The site on MtrB, the transcription attenuation protein of Bacillus subtilis, posed a problem of mixed chemistry. Its strands and loops set acidic and basic side chains among a few nonpolar ones, so an antibody had to cover hydrophobic surface without leaving buried charges unpaired.

Target sequence: MNQKHSSDFVVIKAVEDGVNVIGLTRGTDTKFHHSEKLDKGEVIIAQFTEHTSAIKVRGEALIQTAYGEMKSEKK

Starting antibody Fv: VH: QVQLQQSGPRLVRPSQTLSLTCAISGDSISNEFAAWSWIRQSPSRGLEWLGRTRYLYGWVNEYAVSVKSRITVNPDTSRNQFTLQLNSVTPEDTALYYCARAHDSPEFDGFDYWGQGTLVTVSS VL: QSALTQPASVSGSPGQSITISCTGTSSDVGRLRNVTWYQQHPDKAPKVLLYYHSKRPSGVSSRFSGSKSGNTASLTISGLQAEDQADYHCSSEVNNKIIVFGGGTKLTVL

Folding the sequences together gives this model.
Amino acid sequence: MNQKHSSDFVVIKAVEDGVNVIGLTRGTDTKFHHSEKLDKGEVIIAQFTEHTSAIKVRGEALIQTAYGEMKSEKK
Amino acid sequence: QVQLQQSGPRLVRPSQTLSLTCAISGDSISNEFAAWSWIRQSPSRGLEWLGRTRYLYGWVNEYAVSVKSRITVNPDTSRNQFTLQLNSVTPEDTALYYCARAHDSPEFDGFDYWGQGTLVTVSS
Amino acid sequence: QSALTQPASVSGSPGQSITISCTGTSSDVGRLRNVTWYQQHPDKAPKVLLYYHSKRPSGVSSRFSGSKSGNTASLTISGLQAEDQADYHCSSEVNNKIIVFGGGTKLTVL
């Protein structure tokens, strides 16, 4: 593993319609990179890369990380 | 109460740039739960989303594939407004142009406030 | 040319139920996401009837209901009334970036 964060990922399952998964580039300034809107029950595997170094989730979802599971709140 | 007020010319010659402005009152253009779009409507094509600008850790723009090479949407935070520039227009760009707010909240999603509409004719 | 297909027109009598369809394709453009339905009366801007396929905003009659199955979303209007005569548009998000509209459906109340 060349860089710890470059190979990490999270798994996000939407618990409601309209969950928005936002990929960001963190640095001196935080910049938007991409987003995905999920229907209820959809799953995305969000990989951290040099362009996607942070992920923001808006809406209720189950989020699995290497360090545990968490749940985001409803929109 | 949010209001969107449009301004700009109604007649544009072919090959020129169509420029419209949408002034916002009752909300901030930097509202992170909102996106600010241009939508046009014609009898032959119906409603057509053209593009948007939004503030989410900086300004983010997205454009419809059909106009991506010719369109720019710019926010102006000091005036709380945003603009449409559509380059190299043809008669096929003749339409009723709307600005609109797309709002995403726990109780709502969709275009909830629209400008009054500007009928733009592209003709020599 | 819209990426979403709606019937050009539908009609019904007062008190009846009608359904308007909105169909995407299985291609990258046509998969329906966050389907929103708009009602548009003449010379007015569109108004949201339903969002996220079937959710009603505050103030929208329960006579309007929606569903989605596969690449088709449906708007159903029950207890049809004269004021329901309008154009109806569906929209969807494509690739979570681009918004597309259907071609619109003119509803006539006979």

Nothing was measured in a laboratory: all structures were computed, and each effect was judged from the modelled interface. Antibody residues carry H: or L: for the heavy or light chain and are numbered sequentially along each chain, while target residues have no prefix. Each round was built on and compared with the reference, the best design up to that point.

## Round 1: L:Arg33 to Tyr

Replacing L:Arg33 in CDR-L1 with Tyr was predicted to be deleterious. A flexible cation gave way to a neutral ring, but neither the starting design nor the variant could be placed reliably on the target, so no contact explained the result.

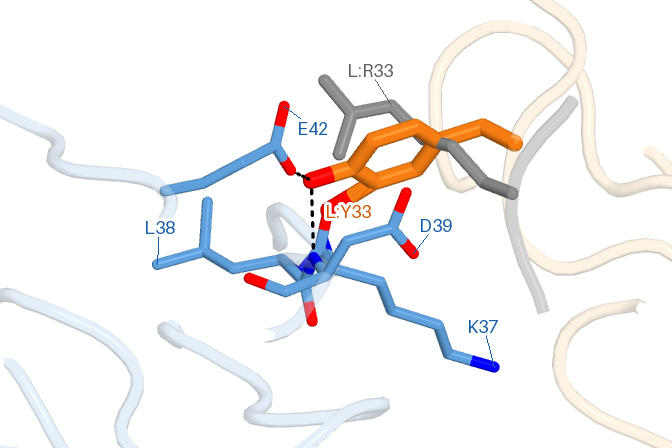
L:Arg33 to Tyr, with the old side chain in gray, the new one in orange, and target Lys37, Leu38, Asp39 and Glu42 in blue. Only one of the repeated predictions is pictured each time, with dashes for its possible hydrogen bonds; the description keeps to bonds found in a majority of the models.

## Round 2: L:Arg33 to Lys

The replacement of L:Arg33 with Lys was predicted to be neutral and was not kept. Lys preserved the positive charge that Tyr had removed, which suggested that charge mattered here, although the binding geometry remained uncertain.

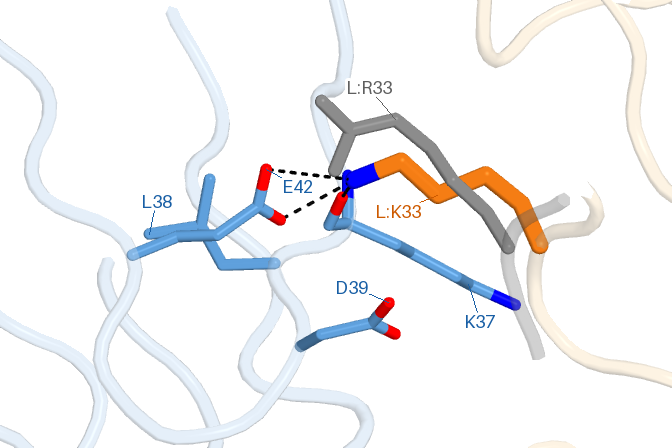
L:Arg33 to Lys, shown with target Lys37, Leu38, Asp39 and Glu42.

## Round 3: L:Asn96 to Ser

In CDR-L3, L:Asn96 to Ser was expected to leave affinity unchanged. Exchanging an amide for a smaller hydroxyl side chain kept the position polar and left the complex unresolved. The starting design remained the reference.

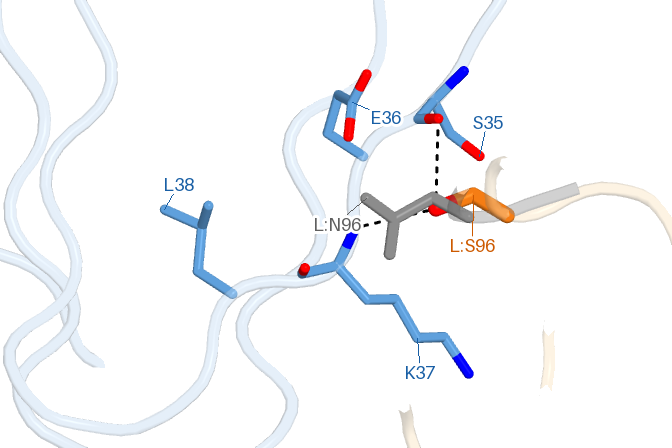
L:Asn96 to Ser, shown with target Ser35, Glu36, Lys37 and Leu38.

## Round 4: L:His53 to Tyr and L:Asn96 to Ser

Combining L:His53 to Tyr in CDR-L2 with L:Asn96 to Ser was expected to reduce affinity. Since Ser alone had been neutral, the larger ring at L:53 was the likelier cause, but there were no dependable contacts to show why.

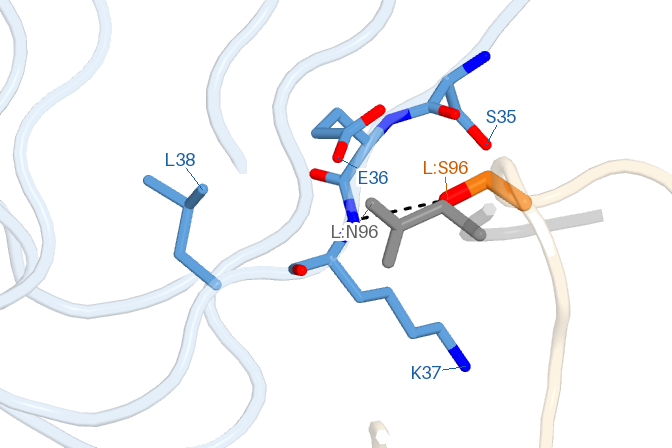
The L:Asn96 to Ser replacement of this pair, with target Ser35 through Leu38.

## Round 5: H:Tyr57 to Glu

The prediction for H:Tyr57 to Glu, in CDR-H2, was neutral, and Tyr was retained. Trading an aromatic ring for a carboxylate is a large chemical change, but a comparison between two poorly defined complexes said little about what the position needed.

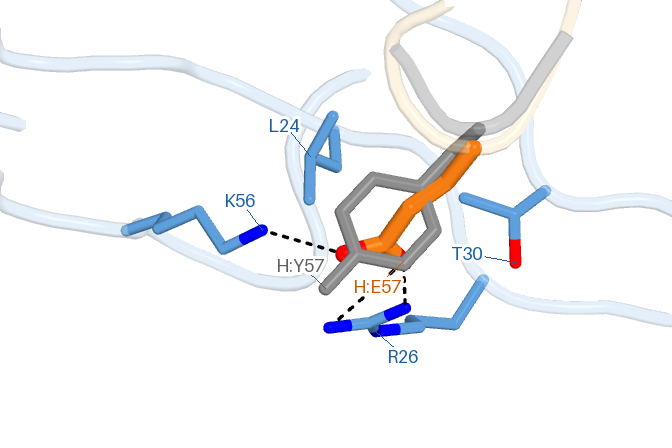
H:Tyr57 to Glu, shown with target Leu24, Arg26, Thr30 and Lys56.

## Round 6: L:Asn96 to Thr

No change in affinity was expected from L:Asn96 to Thr. Like Ser, this branched hydroxyl side chain did not settle the antibody into a definite position, and Asn stayed.

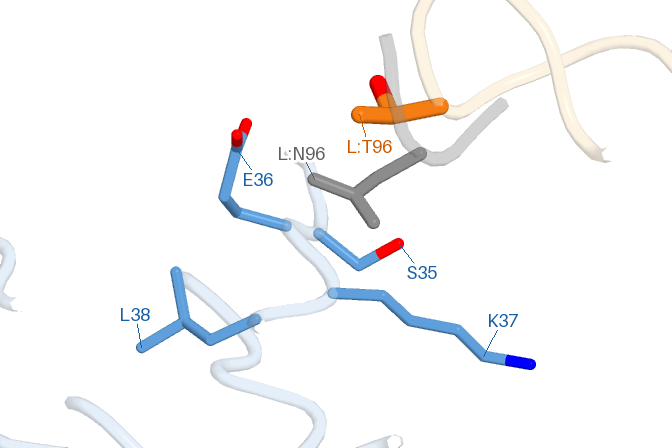
L:Asn96 to Thr, shown with target Ser35 through Leu38.

## Round 7: H:Ser30 to Thr and H:Val60 to Gly

Together, H:Ser30 to Thr in CDR-H1 and H:Val60 to Gly in CDR-H2 were predicted to be probably deleterious. One added a methyl group and the other removed a side chain. Their effects could not be separated or traced to trustworthy contacts, and the pair was dropped.

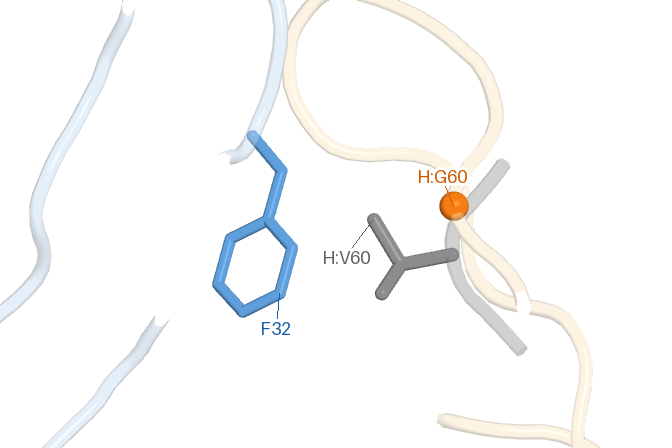
The H:Val60 to Gly replacement of this pair, with target Phe32.

## Round 8: H:Val60 to Phe

Changing H:Val60 to Phe was expected to reduce affinity. The bulky ring may have been hard to accommodate, although the model was too uncertain to identify a clash.

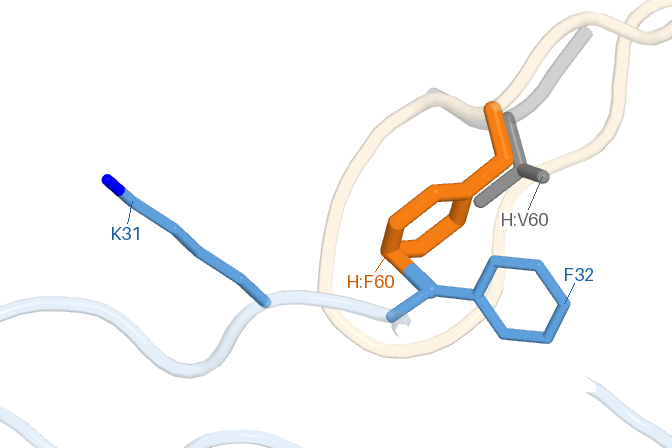
H:Val60 to Phe, shown with target Lys31 and Phe32.

## Round 9: H:Pro106 to Glu

In CDR-H3, H:Pro106 to Glu was predicted to be deleterious. The replacement removed a backbone constraint and added a negative charge. Either could have mattered, but with the docking unresolved the cause stayed open.

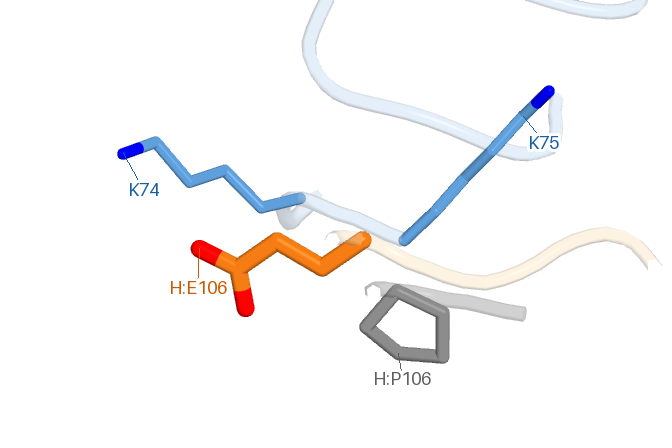
H:Pro106 to Glu, shown with target Lys74 and Lys75.

## Round 10: L:Asn34 to Leu

Replacing L:Asn34 in CDR-L1 with Leu was expected to enhance affinity, and this design became the reference. The antibody now took a credible position on the target, with L:Leu34 lying against Lys37 and Asp39 and its backbone hydrogen bonded to Asp39.

Charged side chains have nonpolar carbon stems, and Leu plausibly covered these better than Asn, whose amide is costly to strip of water. The hydrogen bond required no particular side chain, though better packing may have helped to position it.

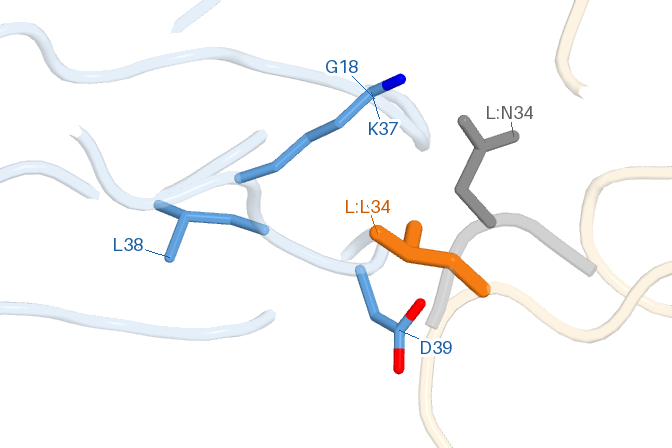
L:Asn34 to Leu, shown with target Gly18, Lys37, Leu38 and Asp39.

## Round 11: H:Tyr57 to Glu

Made on the new reference, H:Tyr57 to Glu was predicted to be deleterious. Tyr had rested against Leu24, Thr30, Lys31 and Phe32 and formed a hydrogen bond with Lys56. With Glu, the complex lost its definite arrangement, presumably because a carboxylate could not replace the broad face of the ring. The same replacement may have been neutral in round 5 because there was then no settled interface to disrupt.

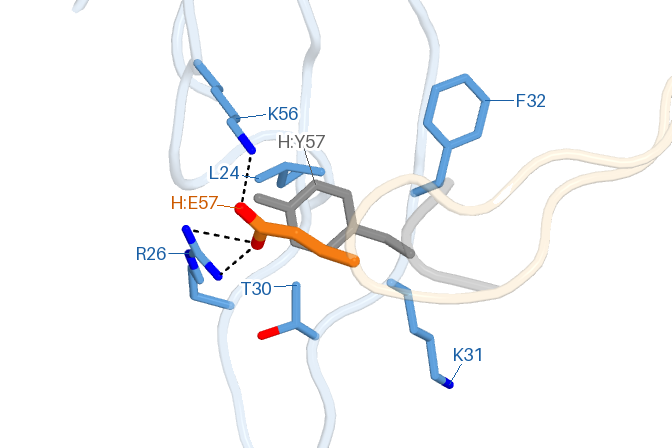
H:Tyr57 to Glu, shown with target Leu24, Arg26, Thr30, Lys31, Phe32 and Lys56.

## Round 12: L:Lys97 to Asp

The charge reversal L:Lys97 to Asp, in CDR-L3, was predicted to be neutral. Lys had no consistent partner, whereas Asp formed a hydrogen bond with Ser35. Elsewhere, H:Arg54 also bonded to Ser35 and no longer sat close to the like-charged Arg58, while H:Phe33 met Lys75 and H:Leu56 met Ile22. However, H:Tyr57 lost its hydrogen bond to Lys56. The changes apparently balanced, and the reference stood.

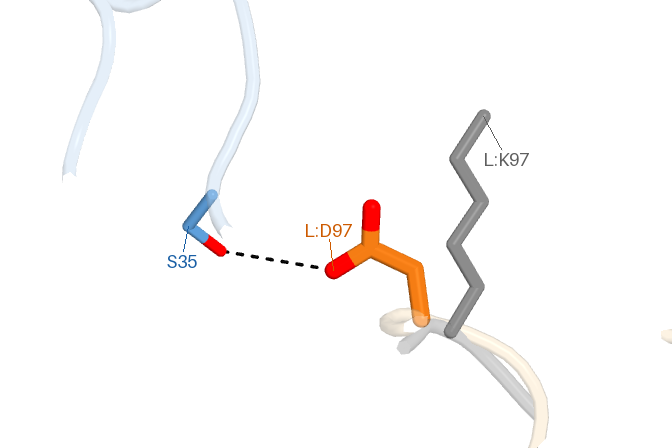
L:Lys97 to Asp, shown with target Ser35.

## Round 13: H:Leu56 to Ile

Reduced affinity was expected from H:Leu56 to Ile in CDR-H2. Leu had contacted Phe32, and Ile reached both Phe32 and Ile22. Other residues gained contacts with Asn20, Asp39 and Glu42, and H:Arg54 no longer crowded Arg58. Against this, the salt bridge from H:Glu32 to Arg58 and the hydrogen bond from H:Tyr57 to Lys56 disappeared. Branching next to the backbone may have shifted the loop at a cost that the added contacts did not repay.

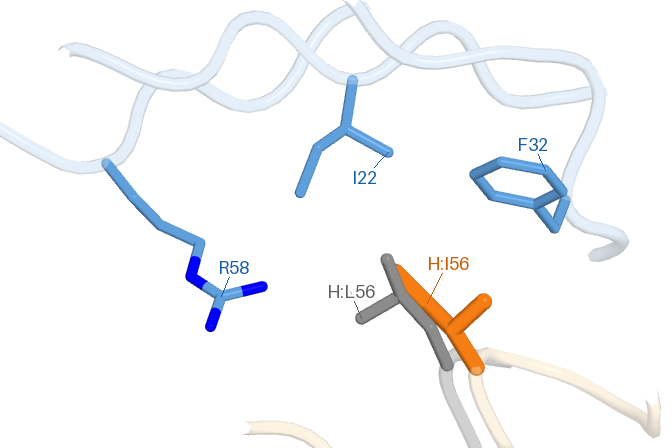
H:Leu56 to Ile, shown with target Ile22, Phe32 and Arg58.

## Round 14: H:Asp109 to Pro

H:Asp109 to Pro, in CDR-H3, was expected to leave affinity about the same and was not adopted. Asp had formed a salt bridge with Lys37, while Pro made no lasting contact, and L:Leu34 lost its packing against Asp39. Compensation may have come from H:Asp104, which gained a hydrogen bond to Asn20 and a salt bridge with Arg58, and from H:Leu56, which reached Ile22.

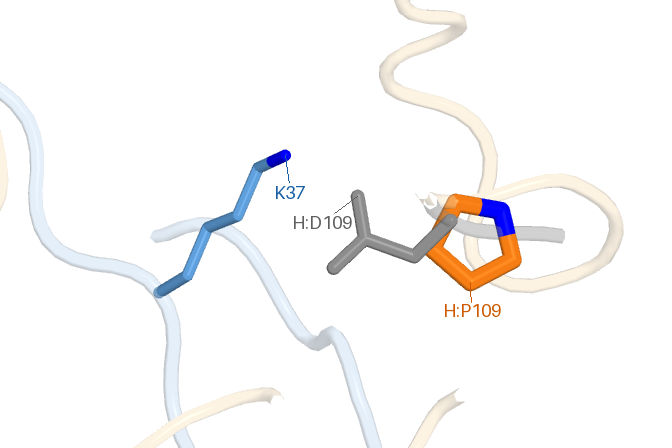
H:Asp109 to Pro, shown with target Lys37.

## Round 15: H:Tyr57 to Val

Replacing H:Tyr57 with Val was predicted to be deleterious. Val kept Lys31 and Phe32 as neighbours, added His33 and made a main-chain hydrogen bond with the backbone of Phe32, but no longer reached Leu24, Thr30 or Lys56. Among other rearrangements, H:Glu32 exchanged its salt bridge with Arg58 for contact with Phe32, and H:Val60 left Phe32. Taken with round 11, this suggested that the docked interface needed the reach of the Tyr ring, which a small hydrophobic group could not supply.

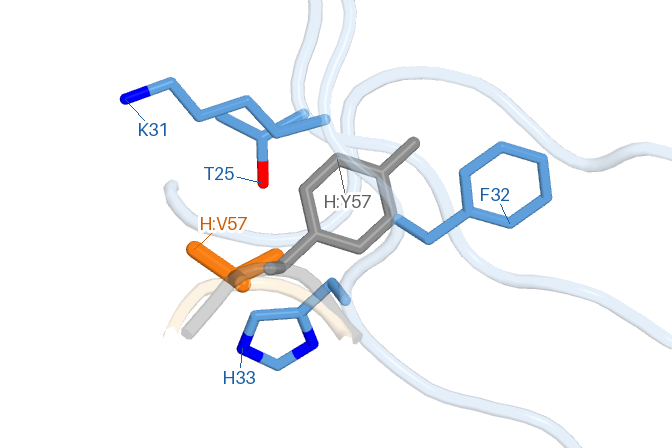
H:Tyr57 to Val, with the old binder laid onto the new pose and target Thr25, Lys31, Phe32 and His33 drawn.

## Round 16: L:Glu93 to Tyr and L:Lys97 to Asp

The CDR-L3 pair L:Glu93 to Tyr and L:Lys97 to Asp was predicted to be beneficial, and both entered the reference. Glu had only grazed Lys37, whereas Tyr packed against it. Asp again bonded to Ser35, and L:Asn96 lost its contact with Glu36.

Because Asp alone had been neutral on the same reference, the gain likely depended on Tyr, by itself or together with Asp. A ring against the Lys side chain may have offered more than an opposite charge that hardly reached it.

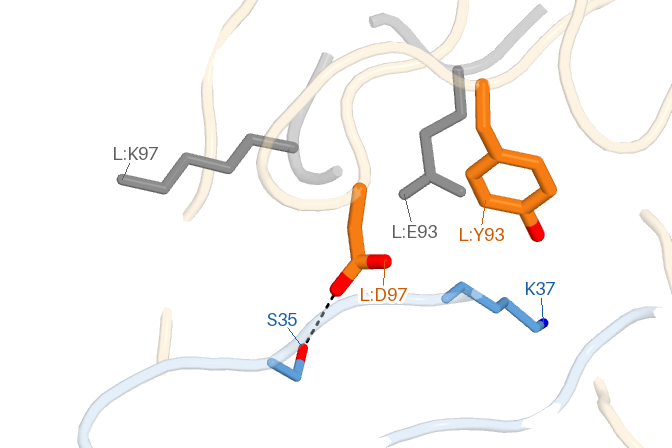
L:Glu93 to Tyr and L:Lys97 to Asp, shown with target Ser35 and Lys37.

## Round 17: H:Val60 to Gly

H:Val60 to Gly, this time alone, was expected to enhance affinity and was kept. Val had leaned on Phe32, and Gly had no persistent contact. The gains appeared in the light chain: L:Tyr93 formed a hydrogen bond to the backbone of Lys37, L:Asn95 packed against His34, and L:Asn96 bonded to His34, although L:Asp97 released Ser35.

Removing bulk or freeing the backbone may have let the antibody seat differently, consistent with the poor result for Phe. The probable loss in round 7 had involved a second replacement and an unsettled reference, so the benefit of Gly may have depended on context.

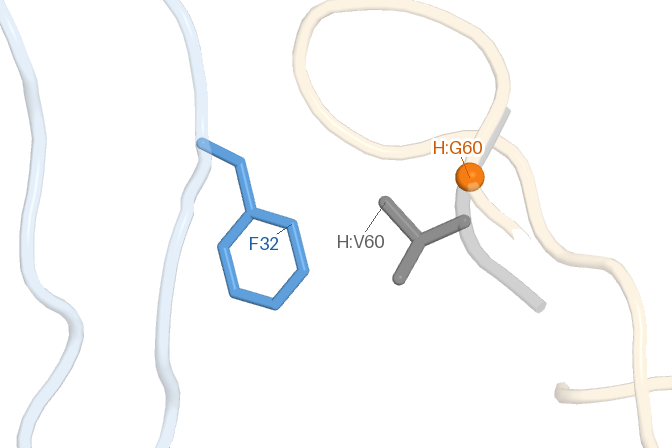
H:Val60 to Gly, shown with target Phe32.

## The final design

The design from round 17 was the best overall, carrying L:Asn34 to Leu, L:Glu93 to Tyr, L:Lys97 to Asp and H:Val60 to Gly. It was predicted to be far better than the start, although its interface was modelled with only moderate confidence.

Final sequence: VH: QVQLQQSGPRLVRPSQTLSLTCAISGDSISNEFAAWSWIRQSPSRGLEWLGRTRYLYGWGNEYAVSVKSRITVNPDTSRNQFTLQLNSVTPEDTALYYCARAHDSPEFDGFDYWGQGTLVTVSS VL: QSALTQPASVSGSPGQSITISCTGTSSDVGRLRLVTWYQQHPDKAPKVLLYYHSKRPSGVSSRFSGSKSGNTASLTISGLQAEDQADYHCSSYVNNDIIVFGGGTKLTVL

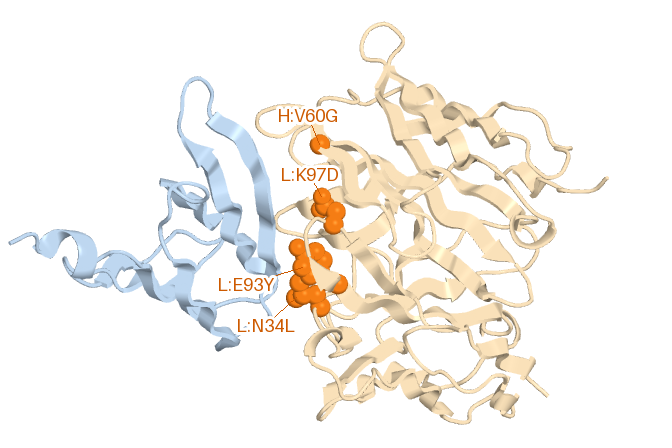
The final complex, with the target in pale blue, the binder in pale orange and side chains that differ from the start as orange spheres.

## What the predictions favored

The predictions favored packing in two regions. Around target Lys37, they preferred aliphatic Leu at L:34 and aromatic Tyr at L:93, the latter tested only alongside L:Asp97. Around Ile22, Leu24 and Phe32, they preferred Leu at H:56 and the large Tyr ring at H:57, with Gly at H:60 once the rest of the interface was in place.

Polar contacts surrounded these regions in the final model, though most were not tested individually. L:Arg31, L:Arg33 and framework L:Lys68 paired with the acidic patch of Glu36, Asp39 and Glu42, while H:Glu32, H:Asp104 and H:Asp109 engaged the basic residues Lys37, Arg58 and Lys75. L:Asn96 supplied hydrogen bonds to His34 and the backbone of Ser35.

The predictions argued against Glu or Val at H:57 and Ile at H:56 in the docked interface. On the less certain starting design, they also disfavored Phe at H:60, Glu at H:106 and Tyr in place of the cation at L:33.